Interviewer: How does a small protein grip a surface that mixes greasy helical patches, an exposed strand edge and scattered charges? The target is a YgiT-type zinc finger protein from Cohnella, possibly just one domain of it.

The target sequence is: MFKRCICGEAMALGLRQVLYSKTVGISGVPVYACGQCSRSEVYPGVKSDLSRLLSELGPKPLPREIRFDELHEWARMLSQASSASLPLSGARIVQLTEERTNELLDLLLIASSLDDTAWKRELEGRLSQLNGQYIT

The starting minibinder, 65 residues long, is: QSPLSALLARYEAQGLPGLASPEFRRAFMELMREMRRRQDDDEEVDARLASQPVTFADDDGPPSF

Here is the predicted structure of the unmutated complex.
Amino acid sequence: MFKRCICGEAMALGLRQVLYSKTVGISGVPVYACGQCSRSEVYPGVKSDLSRLLSELGPKPLPREIRFDELHEWARMLSQASSASLPLSGARIVQLTEERTNELLDLLLIASSLDDTAWKRELEGRLSQLNGQYIT
Amino acid sequence: QSPLSALLARYEAQGLPGLASPEFRRAFMELMREMRRRQDDDEEVDARLASQPVTFADDDGPPSF
Repeated sequence: MFKRCICGEAMALGLRQVLYSKTVGISGVPVYACGQCSRSEVYPGVKSDLSRLLSELGPKPLPREIRFDELHEWARMLSQASSASLPLSGARIVQLTEERTNELLDLLLIASSLDDTAWKRELEGRLSQLNGQYIT
Repeated sequence: QSPLSALLARYEAQGLPGLASPEFRRAFMELMREMRRRQDDDEEVDARLASQPVTFADDDGPPSF
């Protein structure tokens, strides 16, 4: 599952490094790639969070390396799963996304039982990064 | 208020049993699926990313958004 390239072939989901402003390397970015026509597209589910990261870096950032898959729940999940098994099927990605969501919801229940407002807010942020990440 | 925050507030109002309920889990999963479908149409984010100086580091050309 499934993004279809304009050439008609299925695109594979992988992790790529992008370079922002020639100075910042951002690794672990989920990207669809077509093996036939070499077209690539950033996975739609991470676009908002990537855009926010670039805004925080500003227009002329100092050189540095950032691992997006350490900052983003869904990218982290994909990175960890990819290191264990490739290629990942769409069904596998859906399964992993649901499992992680349930883990975070279990933690949210605990944070609520403890009235830990800061932890609840953190968990809501992590859950929002999984929001709309299921591949169908 | 976001749809996610509204759903959480509704079930938190029922106390811990609300958040523990299978009904909450199913509603949360359904909301996530709906929000994913809406993310595919976010033209404002697409335009913002397209205006940024971003390239693939391995020189396969600029990414699409």

Designer: It has to cover nonpolar surface while giving buried polar groups suitable partners. All the structures and binding changes here come from computation, not measurement.

Interviewer: Take a binder mutant with L to K at position 16 and R to K at position 36. Is it predicted to hold on as well as the starting design?

Designer: No, less well. The binder's loop residue L16 rests against target S112 and S113, and R36, in its second helix, lies along target G132, Q133 and Y134. Lysine adds charge at the first site and removes a flat guanidinium group at the second. The mutant has no reliable pose, and either mutation could be responsible.

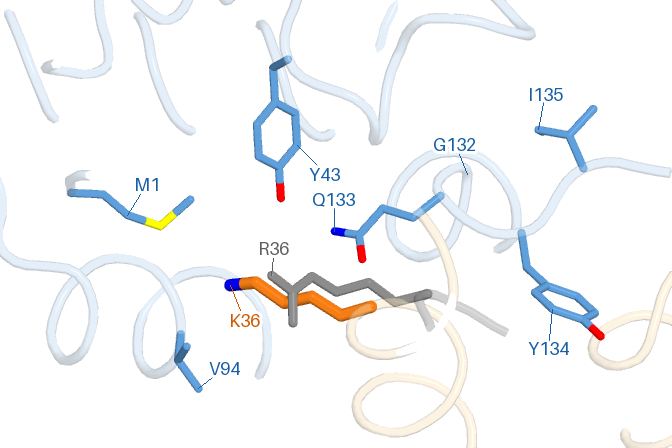
R to K at position 36 near target G132, Q133 and Y134, with the old side chain gray, the new one orange and target residues blue. Dashes in these pictures mark polar contacts in a single prediction; the discussion ignores those that don't recur across predictions.

Interviewer: Does R to Q at position 25 bring stronger predicted binding?

Designer: No, it weakens. From the second helix, R25 lies against target L105 and forms a salt bridge with target D106. The shorter, neutral glutamine keeps no lasting contact, and binder L16 and A20 lose their packing too. I infer that arginine's reach and charge help anchor this region.

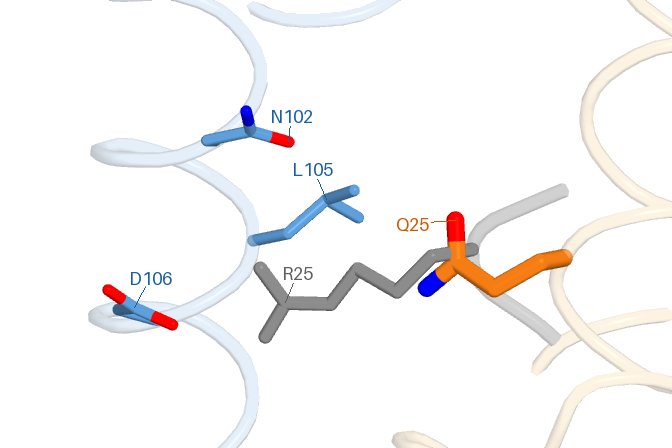
R to Q at position 25 beside target N102, L105 and D106.

Interviewer: Quick check on S to N at position 64: predicted gain, loss or wash?

Designer: A wash, so serine stays. Both residues in this tail position hydrogen-bond to the backbone of target S40 and V42 and lean on target E41. Serine makes those bonds through its main chain, which may explain why a similar polar side chain changes little.

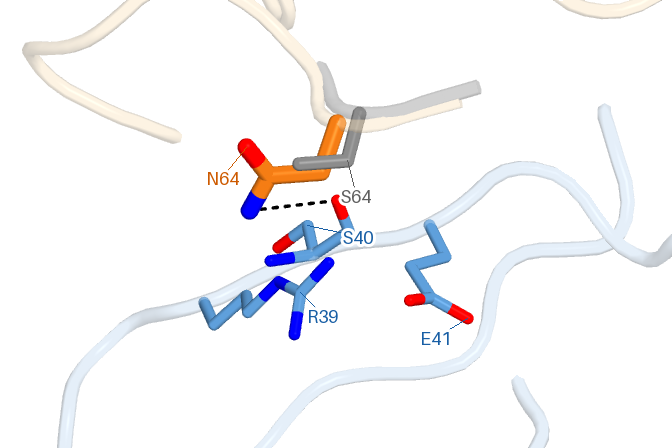
S to N at position 64 beside target R39, S40 and E41.

Interviewer: With P to Y at position 53, does the modelled grip hold up?

Designer: No, it is far weaker. Just before the binder's strand, P53 nestles against target Y20 and S21 and makes a backbone hydrogen bond with the latter. Tyrosine is bulkier and lacks proline's backbone restraint, so it may disturb entry into the strand, though no dependable pose emerges to confirm that.

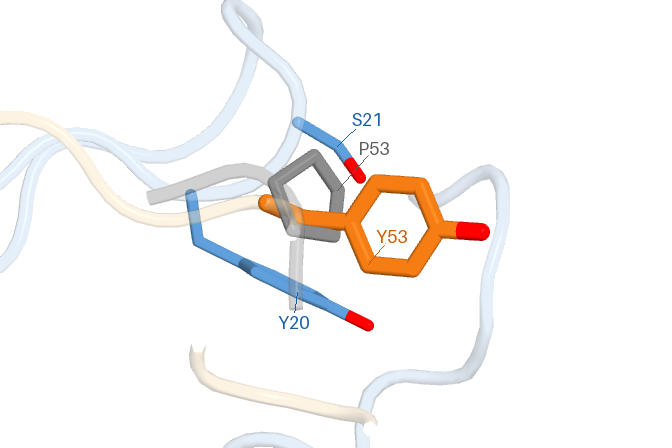
P to Y at position 53 beside target Y20 and S21.

Interviewer: Do R to G at position 25 and D to W at position 46 strengthen predicted binding?

Designer: No, it drops sharply, with no convincing pose. This removes the side chains that pair R25 with target D106 and D46, in the third helix, with target K47. Glycine can also loosen a helix, and tryptophan adds considerable bulk. I cannot divide the cost between them.

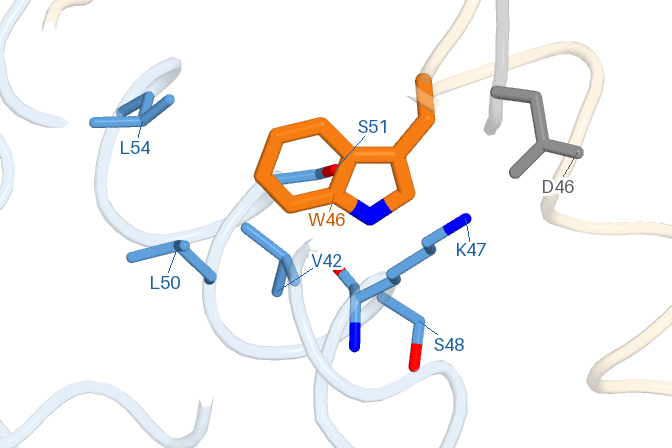
D to W at position 46 near target K47, L50 and S51.

Interviewer: R to L at position 25 with R to V at position 36: how does the prediction move?

Designer: It is a loss, and the pose is uncertain. Leucine could in principle cover target L105 but cannot pair with target D106. Valine has little of arginine's reach toward the target loop around Q133. Both are plausible costs.

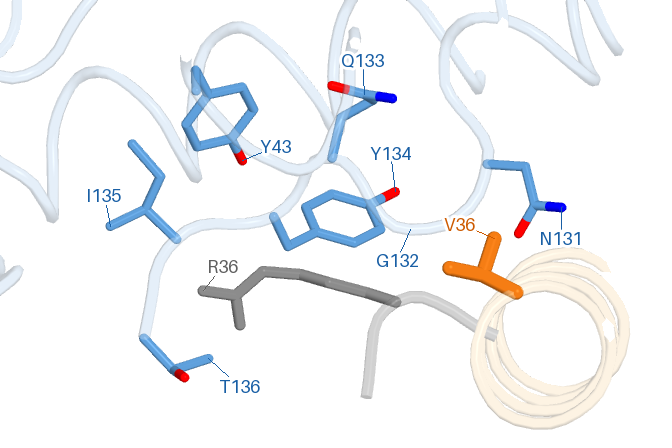
R to V at position 36 near target G132, Q133 and Y134, with the mutant laid onto the earlier design's pose.

Interviewer: Is a mutant with R to L at position 25 and R to H at position 33 expected to hold on as well?

Designer: No, less well, again without a trustworthy pose. R33, also in the second helix, has no persistent target contact to lose. That points toward the missing R25 salt bridge, consistent with the glutamine mutant, although histidine might affect the helix itself.

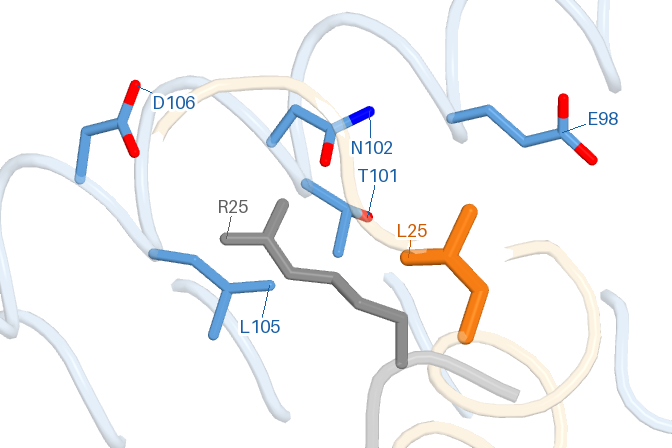
R to L at position 25 near target N102, L105 and D106.

Interviewer: Does computed binding strengthen with F to V at position 24 and A to R at position 57?

Designer: No, it weakens greatly. F24, in the second helix, covers target L105, while A57, just past the strand, makes a backbone hydrogen bond with target Q17. Valine offers less nonpolar surface, and arginine may crowd the strand edge. With no settled pose, both explanations remain guesses.

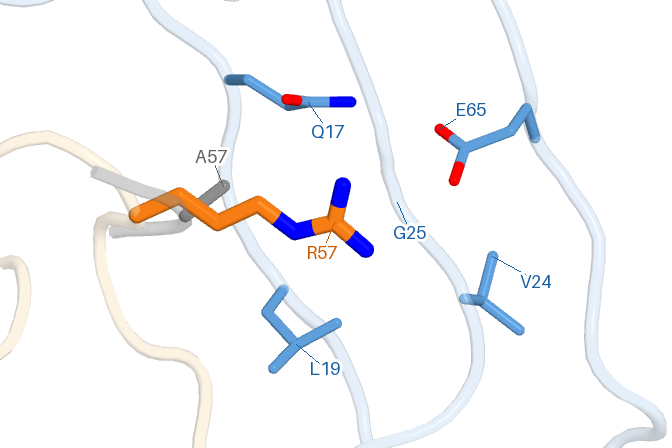
A to R at position 57 near target Q17 and L19.

Interviewer: Gain, loss or wash in the model for L to I at position 16 and F to Y at position 56?

Designer: Loss. I16 keeps the contacts with target S112 and S113 and adds target L109. In the binder's strand, F56 sits among target R16, V18, V31 and S40, whereas Y56 only grazes target V18. The hydroxyl may fit poorly in that partly greasy site, but this mutant does not isolate it.

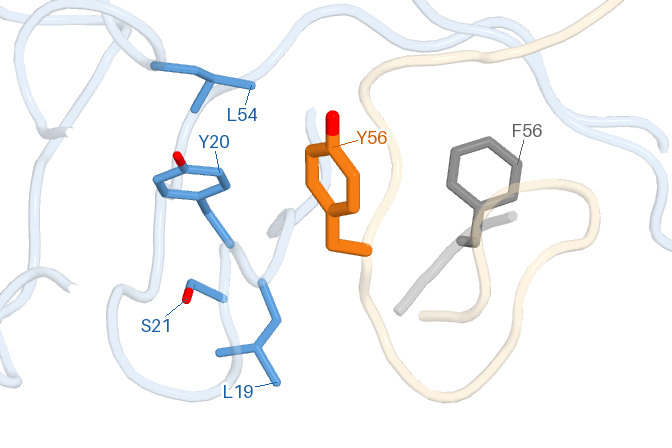
F to Y at position 56 with target L19, Y20, S21 and L54, the old binder laid onto the new pose.

Interviewer: Does the predicted hold survive L to I at position 4 and G to R at position 61?

Designer: Yes, and it improves, making this the best design so far, with both mutations carried forward. In the first helix, position 4 moves its packing from target S128 to target N131. In the tail, R61 brushes target S38, where glycine had no regular partner, and binder S64 gains a hydrogen bond to the backbone of target S40. These modest changes do not reveal which mutation helps.

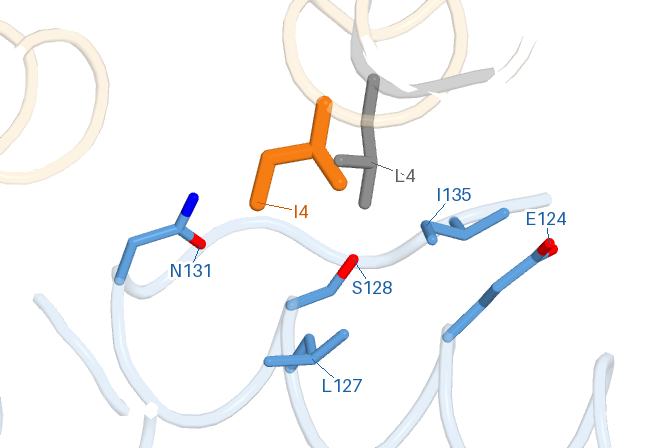
L to I at position 4 near target L127, S128 and N131.

Interviewer: Does F to D at position 65 give stronger predicted binding than the best design so far?

Designer: No, much weaker. The terminal F65 lies against target V42, while aspartate finds no stable partner. The binder shifts, F56 and D58 lose contact with target R16, and binder R48 loses its hydrogen bond to target S51. The ring probably serves as a hydrophobic anchor that a small, charged group cannot replace.

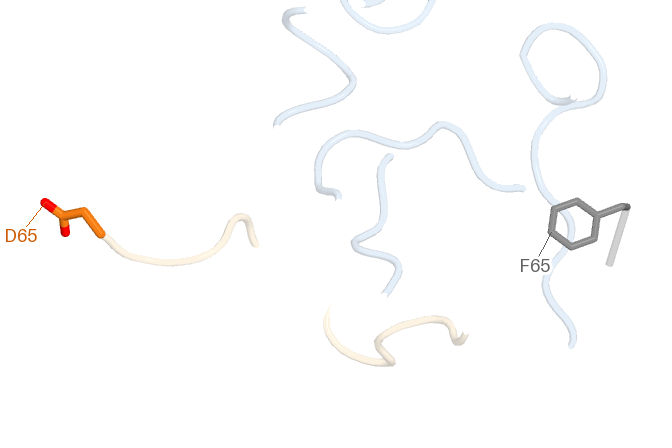
F to D at position 65, with the old binder laid onto the new pose and no target residue close enough to draw.

Interviewer: What is the computed verdict on Q to M at position 52 with D to K at position 58?

Designer: A gain, and both join the best design so far. These loop positions flank the strand. M52 touches target L54 as glutamine does, but is a more natural nonpolar partner. K58 gives up the salt bridge to target R16 and scarcely meets it. The pose also moves: binder M29 and M32 reach target I135 and binder E12 hydrogen-bonds to target S112, while some packing on target N131 and L50 disappears. The benefit may come from either mutation or from that overall resettling.

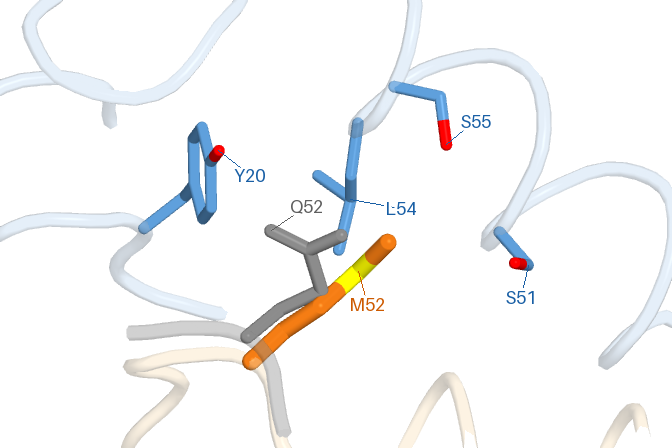
Q to M at position 52 near target Y20, S51 and L54.

Interviewer: With A to F at position 57, is the binder predicted to hold on as well?

Designer: No, less well. Phenylalanine keeps the backbone bond to target Q17 and adds packing on target L19, but the binder shifts. L8 leaves target L108, and E12 loses its bond to target S112 and approaches the like-charged target E124. The local gain seems to cost a better fit elsewhere.

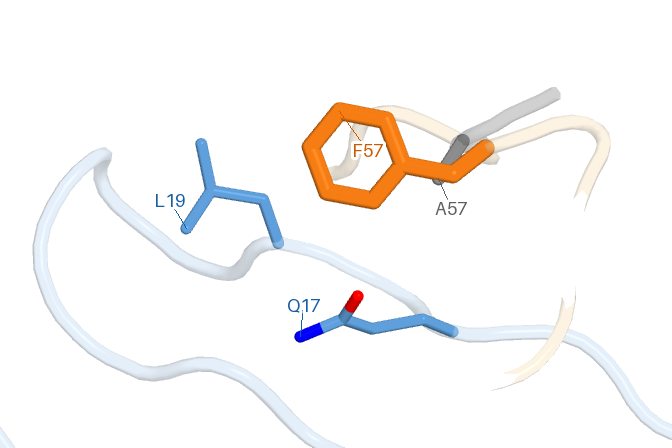
A to F at position 57 beside target Q17 and L19.

Interviewer: Do L to S at position 19 and F to Y at position 28 tighten modelled binding?

Designer: No, it falls steeply, leaving no credible pose. The binder's loop residue L19 lightly touches target L109 and S112, while F28, in the second helix, lies among target T101, L105 and L127. Both mutations bring a hydroxyl to largely nonpolar surroundings, and either could disrupt the interface or the binder's fold.

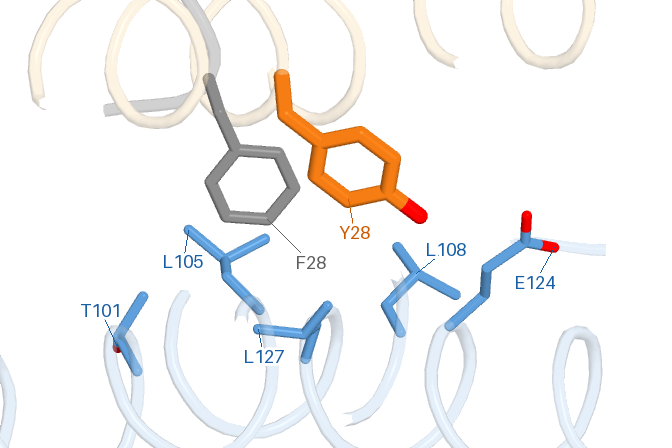
F to Y at position 28 among target T101, L105 and L127.

Interviewer: L to V at position 8: predicted gain, loss or wash?

Designer: Gain, so valine enters the best design so far. In the first helix, L8 touches target L108 and E124. V8 keeps only the nonpolar partner, and binder L19 now packs against target L109. The smaller side chain may let its neighbors settle closer.

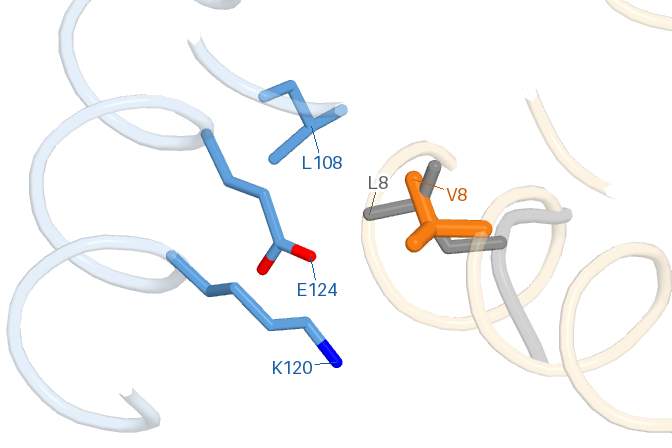
L to V at position 8 near target L108, K120 and E124.

Interviewer: With M to R at position 32 and R to Y at position 36, is the expected hold as good?

Designer: No, it is weaker. In the second helix, R32 trades methionine's packing on target L130 and I135 for hydrogen bonds to target Y134 and the backbone of target L130. Y36 touches target N131 and G132 but loses the bonds that R36 now makes to target Y43, N131 and Q133. The new polar contacts apparently fail to repay those losses, though neither mutation is tested alone.

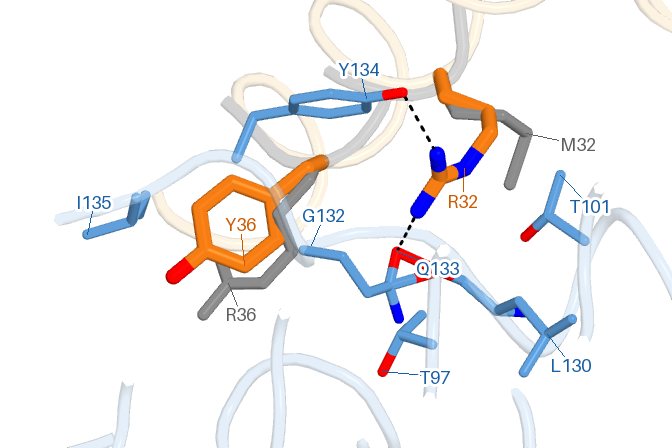
M to R at position 32 and R to Y at position 36 near target L130, G132, Q133, Y134 and I135.

Interviewer: Which design comes out best overall?

Designer: The one carrying I4, V8, M52, K58 and R61, which is predicted to bind far better than the start, with a confidently modelled interface.

Its sequence is: QSPISALVARYEAQGLPGLASPEFRRAFMELMREMRRRQDDDEEVDARLASMPVTFAKDDRPPSF

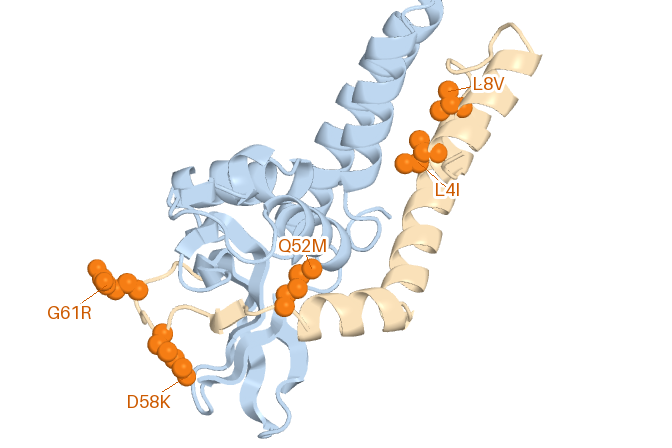
The final complex, with the target pale blue, the binder pale orange and side chains that differ from the start as orange spheres.

Interviewer: So what does this target want from a binder?

Designer: The predictions favor nonpolar coverage of its helices: binder I4 against target L127, a compact V8 against target L108, F24 and F28 over target L105, and M32 against target L130 and I135. They favor long, positive R25 beside target D106 and retain R36 for hydrogen bonding and D46 opposite target K47.

Along the target's strand edge, they favor backbone pairing through binder P53, T55 and a small A57, with M52 and F56 providing nonpolar packing. The binder's F65 supplies an aromatic anchor, finally modelled among target L13, L15, L78 and L88. Position 64 tolerates serine or asparagine, and the salt bridge from position 58 appears dispensable.

The predictions argue against bulky rings at binder positions 53 and 57, neutral replacements for R25 and an acidic residue at 65. Hydroxyls on F28 and F56 also look unfavorable, though that evidence comes only from paired mutations.